The target is kynureninase from Gammaproteobacteria.

Target sequence: MEVGVELQASADMTKVRDKSRRLGELFIQLVETHCEGMGFALASPRDAERRGSQVSFTHEHAYPIMQALIARNIIGDFRAPDILRFGFAPLYVRHVDIWDTVQALADIMTTGEWDKPQYKQRSAVT

Starting nanobody, numbered sequentially along the chain: DVQLVESGGGLVQPGGSLRLSCAASESNFSKYIFAWYRQGPGEQRELVAVILPNDMELYADSVKGRFTISRDNAKNMVYLLMSNLRPEDTAVYYCNRALGRPWGQGTQVTVSS

Co-folded model of the target and the binder:
């Protein structure tokens, strides 16, 4: 579409918001289908308008799972007591990063990697 | 077992169009995310387009505005309509459900004058 500078700038902002919504939806659906039965539950609003740019899932072993992800250079955040939170900006350089994240999550669960002692260490300072 | 058969590739001139097809033997086809990928000579396989169960579409920047992904849940088919083709689009094109294995044989697209 050939548009003026003003209309093109408005369209660019709309496309950025659309991309953010679509990548979040992609991530949610990949986790729910590829990691089905592994104990993850969506903690963010399913409605993209209410969700913002981050997606959270609950898991009873969220902390060691997140530590295992971080050890694989997949950056997310743990929120006590049981939340894994993923920001979209670092995750959405390419679709491959979303694929890699969800595959790593599934691998961590199926191999039991999250259960390693180094990933369960929370407080070492007294 | 999931089997994927890509078809519709061929030799086309720059500016031309092709429609690729992907037949998937999948009992729950309508609930899966499908994607088209491509791999040029000596390159890594790269994502081209994604279609979600709710028909939401995602595209690589290099093909946005030129390629259209679609699905037909009644026929278990995924399509990629490619228009305004360029020599850089020359590759083997693969479809798969997201994170799916194994890969099919793919279909060759060659854009050459």

All structures and outcomes described here come from computational prediction and may differ from real binding.

The first mutant, Leu58Phe in the binder's CDR2, was predicted to bind much more tightly than the starting design. Leucine had rested against Arg22 and Leu26 on a target helix. Phenylalanine kept both contacts and also reached target His95. Its broad, flat ring probably covered the leucine and the hydrocarbon stretch of the arginine more fully. This mutant became the parent, the design on which further mutations were made.

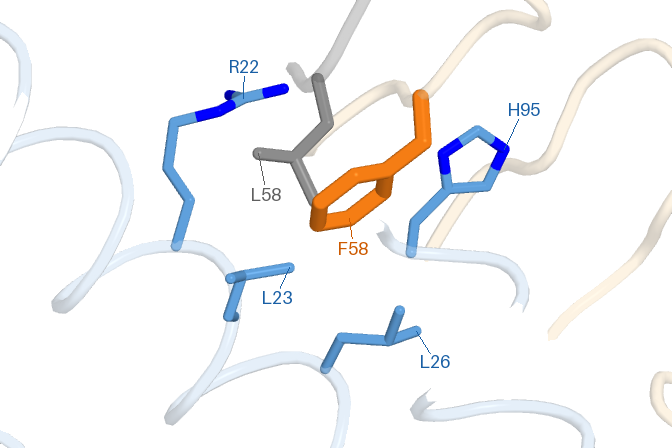
Leu58Phe, with the old side chain in gray, the new one in orange, and target Arg22, Leu23, Leu26 and His95 in blue. Throughout, dashed lines are the polar contacts of just the one model drawn; the text goes by what most predictions agree on, which may be fewer bonds.

With Pro53Lys/Ala98Gly, predicted affinity increased. In CDR2, proline had only grazed target Gln29, whereas lysine lay against it and made a backbone hydrogen bond. The binder's Asn54 gained a hydrogen bond to Gln29 too. In CDR3, glycine gave up alanine's packing against target Trp99, only brushing that residue and His34. Replacing the rigid proline may have let CDR2 settle around the glutamine, but the contributions of the two mutations could not be separated. Both were carried forward.

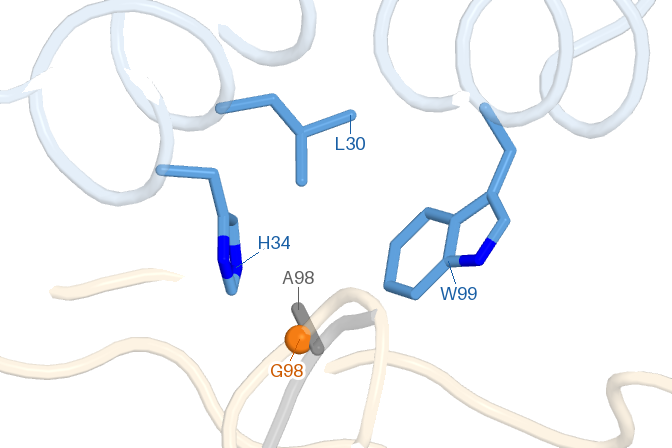
Ala98Gly beside target Leu30, His34 and Trp99.

Lys31Asn, in CDR1, left predicted affinity essentially unchanged. The lysine had made only glancing contact with target Thr33 and Glu36, and asparagine made no consistent contact. A lysine near a glutamate can look useful, but this one apparently contributed little. The parent was kept.

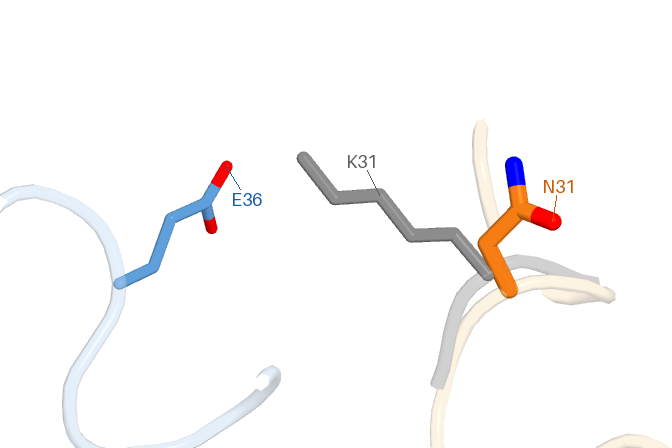
Lys31Asn near target Glu36.

Val50Ala/Asn54Glu, both in CDR2, was expected to be a much weaker binder and was set aside. Alanine still touched target Trp99, though with less nonpolar surface to offer than valine. Glutamate lost the asparagine's hydrogen bond to target Gln29. The binder's Gly98 gained a backbone hydrogen bond to Trp99, but its Leu52, Lys53 and Met56 lost packing against target Glu25, Gln29 and Arg22, respectively. Either mutation, or both, may have loosened the whole loop.

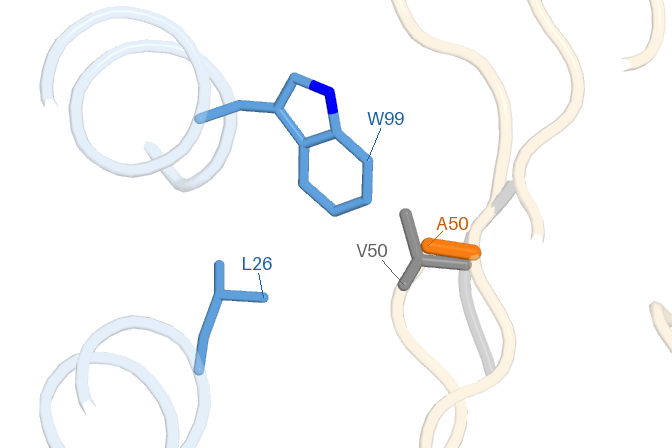
Val50Ala with target Leu26 and Trp99.

Predicted affinity decreased for Leu52Thr/Gly98Trp, so the parent stayed. The CDR2 leucine had spanned target Glu25, Leu26 and Gln29, while the shorter, more polar threonine reached only Gln29. Tryptophan in CDR3 spread across target Leu30, His34, Trp99, Val102 and Gln103, a patch already occupied by the binder's Leu99, which lost contact with Val102. The new ring may have competed with its neighbor more than it added to the interface.

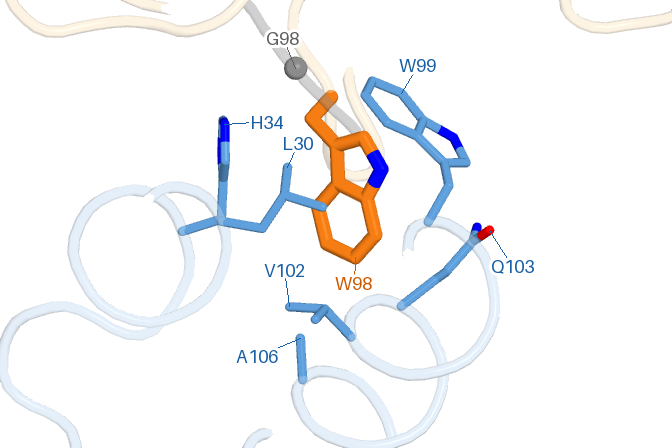
Gly98Trp among target Leu30, His34, Trp99, Val102, Gln103 and Ala106.

Met56Phe/Gly98Arg was predicted to bind more weakly than the parent and was dropped. Phenylalanine in CDR2 met the same target residues as methionine, Arg22 and Glu25. Arginine, like glycine, only skimmed target His34 and Trp99, and the binder's Leu99 gained a backbone hydrogen bond to target Gln103. These contacts did not account for the decrease.

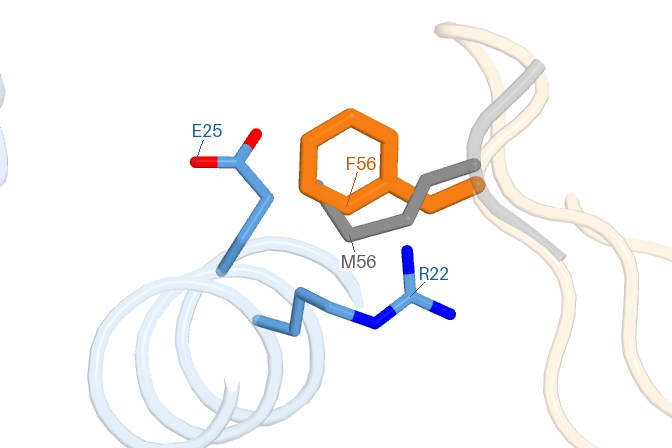
Met56Phe next to target Arg22 and Glu25.

The CDR3 mutant Arg97Lys/Leu99Phe was expected to be a stronger binder. Lysine kept the positive charge and the marginal contact with target His34. Phenylalanine occupied the same patch as leucine, made of target Leu30, His34, Trp99, Val102 and Gln103, although leucine's backbone hydrogen bond to His34 disappeared. A larger ring could plausibly fill this mostly nonpolar and aromatic surface better, but a contribution from the lysine could not be excluded. This mutant became the new parent.

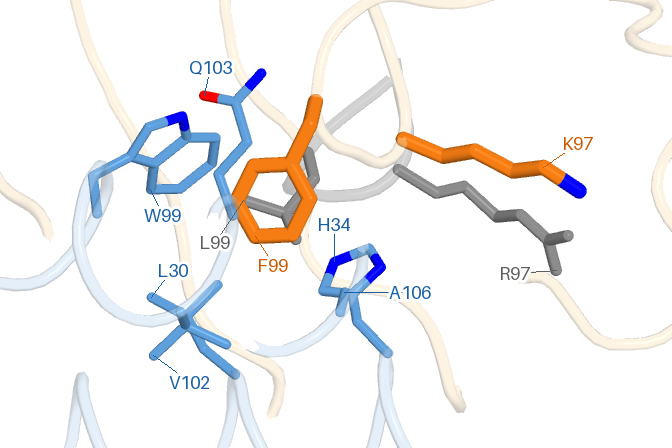
Arg97Lys/Leu99Phe with target Leu30, His34, Trp99, Val102, Gln103 and Ala106.

Tyr59His was predicted to bind about as tightly as the parent and was not adopted. At this CDR2 position, tyrosine and histidine both made only slight contact with target His95. One polar ring could apparently stand in for another at the edge of the interface.

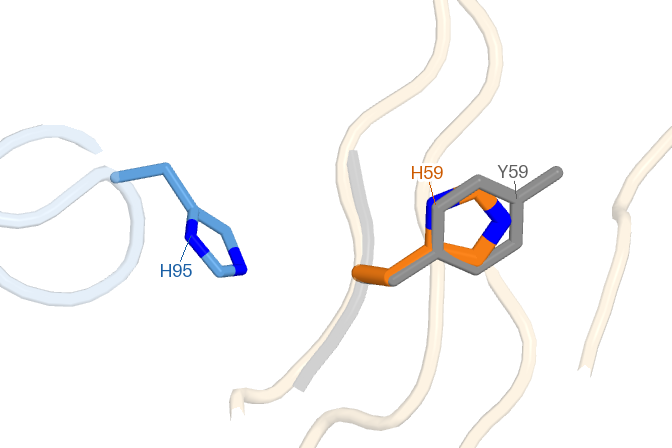
Tyr59His near target His95.

For Phe58Ser/Phe99Leu, predicted affinity decreased sharply. The small, polar serine retained contact with target His95 but left Arg22 and Leu26. Leucine at binder position 99 regained the backbone hydrogen bond to target His34 and covered most of the old patch, but no longer touched Leu30. Removing both rings thus withdrew contact from target Leu26 and Leu30, which lie a helical turn apart, and this loss of nonpolar packing was a likely cause. The parent kept its phenylalanines.

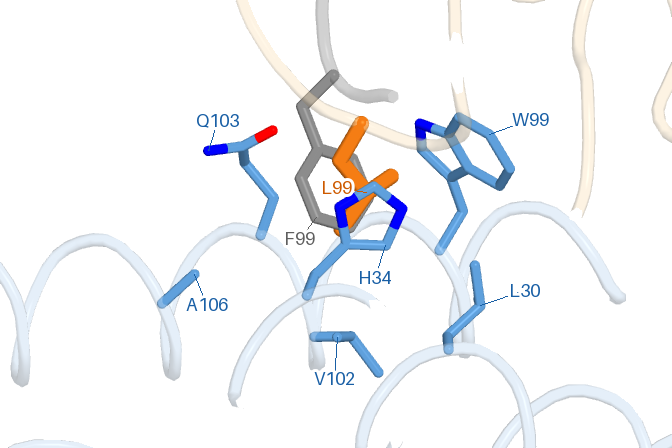
Phe99Leu facing target Leu30, His34, Trp99, Val102, Gln103 and Ala106.

Lys31Asp/Tyr32Phe, in CDR1, made no appreciable difference to predicted affinity, and the parent was retained. Aspartate grazed target Thr33 as lysine had, and neither aromatic residue at binder position 32 engaged the target consistently. The binder's Lys97 picked up a backbone hydrogen bond to target His34 without evident benefit. Tolerance of a charge reversal reinforced the impression that binder position 31 mattered little.

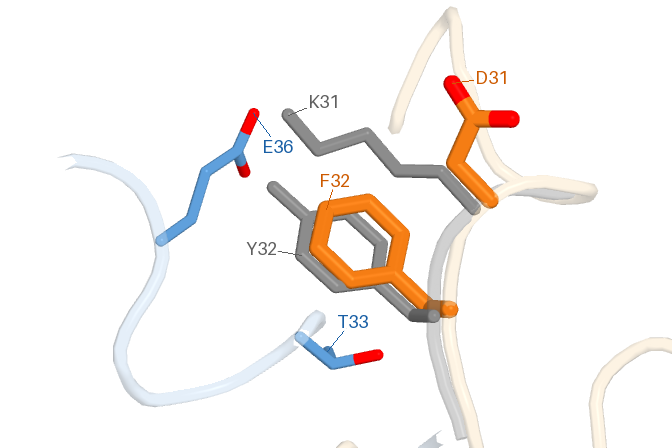
Lys31Asp/Tyr32Phe near target Thr33 and Glu36.

Ala35Leu/Phe58Tyr was predicted to bind far more weakly and was discarded. Tyrosine preserved the ring's contacts with target Arg22, Leu26 and His95 and added a hydrogen bond to the Arg22 backbone. Leucine at the end of CDR1 touched target Trp99, as alanine had. Nearby, however, the binder's framework Tyr37 lost its hydrogen bond to Trp99, and its Ile33 shifted from target Gln29 and Leu30 to Thr33. The binder's Phe99 also gained a backbone hydrogen bond to target His34. The rearrangement suggested crowding by the bulkier leucine, although the tyrosine might have shared the blame.

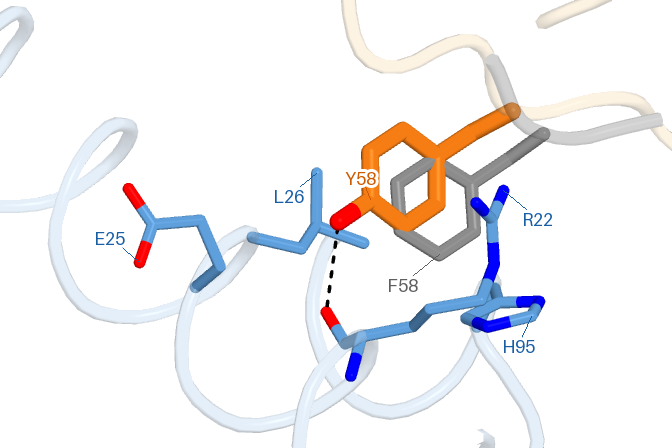
Phe58Tyr with target Arg22, Glu25, Leu26 and His95.

Lys53Arg/Phe99Gly was expected to be a weaker binder, leaving the parent in place. Arginine kept lysine's contacts with target Gln29 and added another hydrogen bond there, plus a salt bridge to target Glu32, but it also came close to the like-charged target Arg46. Glycine lost all of the phenylalanine's packing and made only a backbone hydrogen bond to target His34. The new polar contacts probably could not compensate for the vacated patch.

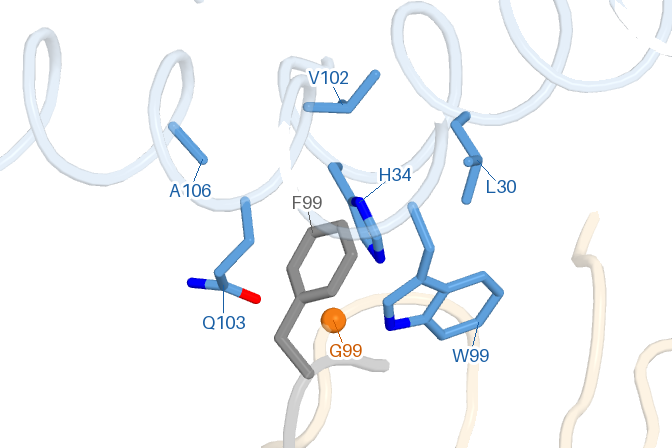
Phe99Gly opposite target Leu30, His34, Trp99, Val102, Gln103 and Ala106.

Tyr32Leu/Gly98Leu lowered predicted affinity and was not kept. Binder position 32 remained without a lasting contact, while leucine at 98 settled against target Thr33 and His34, more contact than glycine had made. The contacts alone did not explain the outcome. Tryptophan, arginine and leucine at 98 had each appeared in a mutant with lower predicted affinity, hinting that CDR3 benefited from glycine's small size or backbone freedom, though each came with a second mutation.

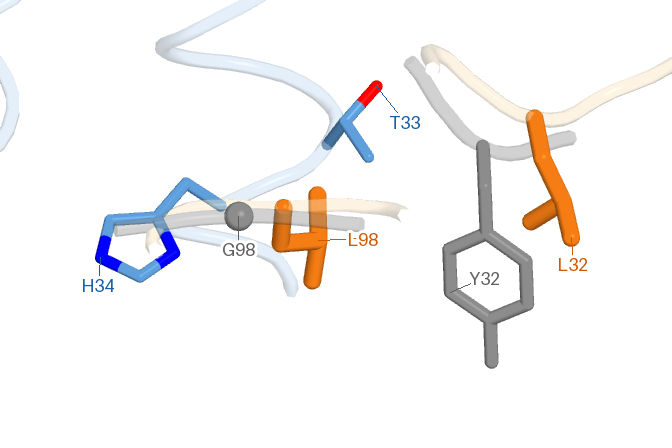
Tyr32Leu/Gly98Leu with target Thr33 and His34.

A large decrease in predicted affinity followed Tyr32Ser/Phe58Val, and the parent stood. Serine, like the tyrosine it replaced, stayed off the target. Valine reached target His95 but lost Arg22 and Leu26, just as serine at 58 had, suggesting that a nonpolar side chain was not enough there if it was short. New contacts from the binder's Leu47 to target Val96, and from its Lys53 to target Thr33, did not make up the difference.

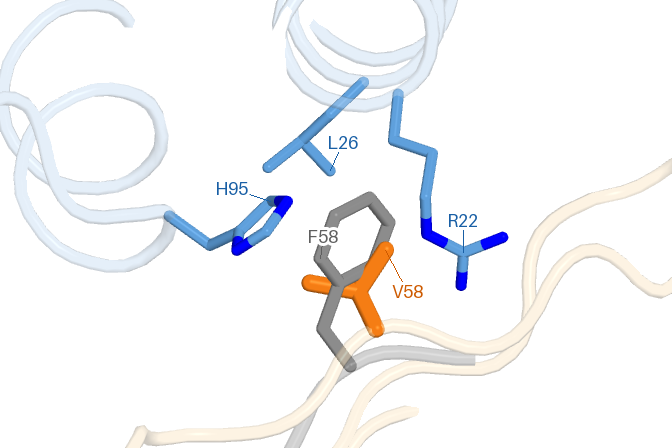
Phe58Val beside target Arg22, Leu26 and His95.

Phe58Leu/Phe99Ala was expected to be a far weaker binder and was rejected. In the parent, one ring had covered target Arg22, Leu26 and His95, and the other the patch around Leu30 and Trp99. The mutant could not be placed reliably on the target, so its contacts were unknown. Shrinking both side chains together may have left too little to anchor it.

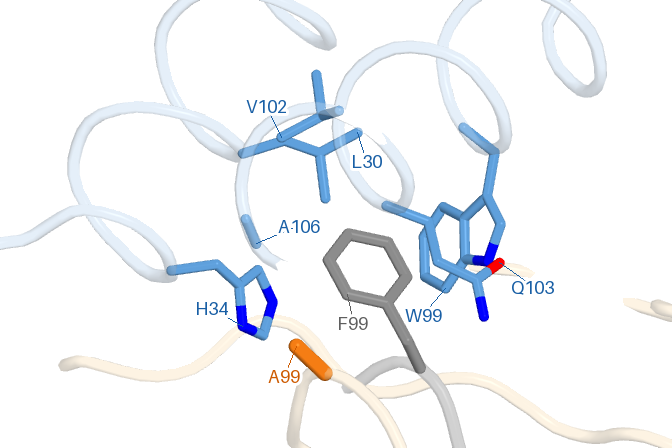
Phe99Ala, with the mutant superimposed on the parent's pose, near target Leu30, His34, Trp99, Val102, Gln103 and Ala106.

Ile33Leu/Phe58Leu was predicted to bind much more weakly, and neither mutation was retained. Leucine in CDR1 kept isoleucine's contacts with target Gln29 and Leu30 and added Trp99. Leucine at 58 touched target Arg22, Leu26 and His95, just as the ring had, and the binder's Tyr59 gained a backbone hydrogen bond to His95. The contacts offered no obvious cause, but the result agreed with the first mutant, where phenylalanine outperformed leucine. How well the side chain filled this site probably mattered more than merely reaching His95.

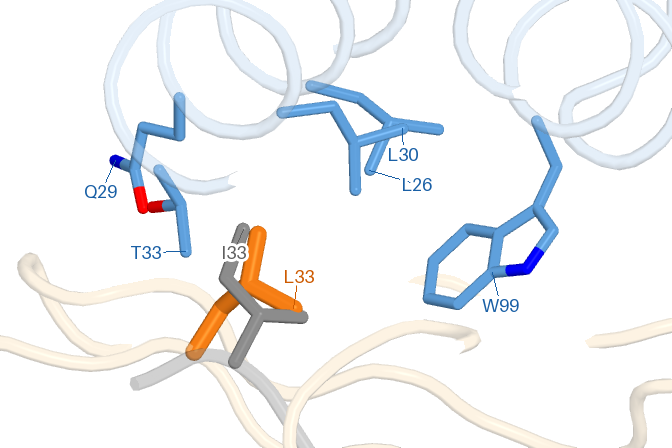
Ile33Leu among target Leu26, Gln29, Leu30, Thr33 and Trp99.

With Tyr59Gly/Phe99Leu, predicted affinity decreased and the parent was kept. Glycine had the same faint contact with target His95 as tyrosine. Leucine again formed the backbone hydrogen bond to target His34 and again lost Leu30. This supported a preference for the ring at binder position 99, although glycine could also have made CDR2 less rigid.

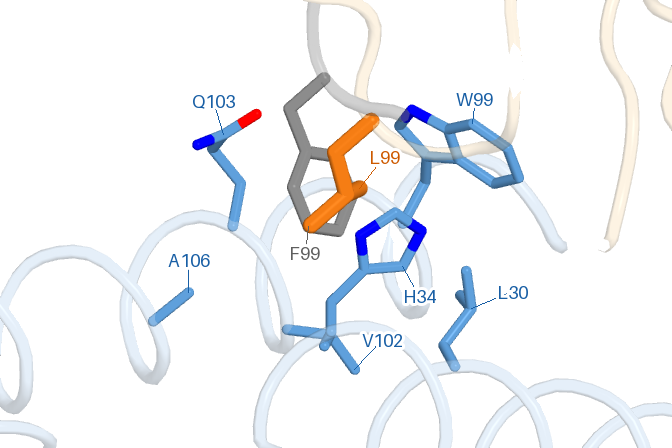
Phe99Leu against target Leu30, His34, Trp99, Val102, Gln103 and Ala106.

The best design overall carried Pro53Lys/Leu58Phe/Arg97Lys/Ala98Gly/Leu99Phe. It had a confidently modelled interface and was predicted to bind much more tightly than the starting nanobody.

Final sequence: DVQLVESGGGLVQPGGSLRLSCAASESNFSKYIFAWYRQGPGEQRELVAVILKNDMEFYADSVKGRFTISRDNAKNMVYLLMSNLRPEDTAVYYCNKGFGRPWGQGTQVTVSS

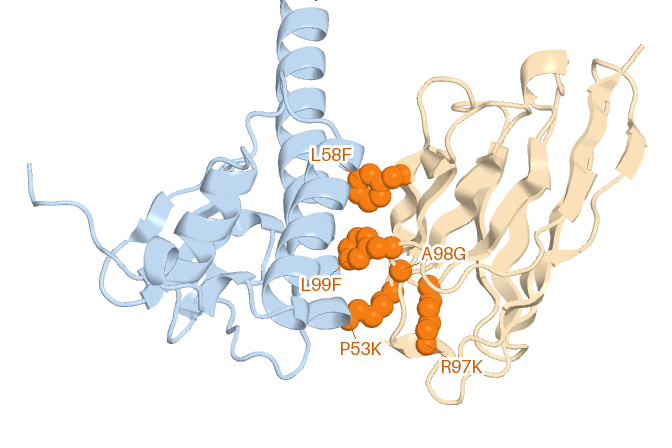
The final complex, with the target in pale blue, the binder in pale orange and the side chains that differ from the start as orange spheres.

Against this largely helical target surface, the predictions favored two aromatic anchors on the binder. Phe58, the only gain traced to a single mutation, covered target Arg22, Leu26 and His95. Phe99 covered target Leu30, His34, Trp99, Val102 and Gln103. Around them, binder Ala35, Tyr37, Leu47 and Val50 cradled target Trp99, with Tyr37 supplying a hydrogen bond. Nonpolar Ile33, Leu52 and Met56 of the binder lay along the target helix running through Arg22 and Leu30. Binder Lys53 and Asn54 met target Gln29 with hydrogen bonds, and Glu57 made a backbone hydrogen bond to target Arg22.

The predictions disfavored smaller side chains at either anchor. More tentatively, since these mutations came in pairs, they argued against bulk at binder positions 35 and 98, shorter side chains at 50 and 52, and glutamate at 54. Binder position 31 tolerated different charges, and 32 and 59 accepted other aromatic rings. Extra hydrogen bonds or a salt bridge did not rescue predicted affinity when the nonpolar packing was disturbed.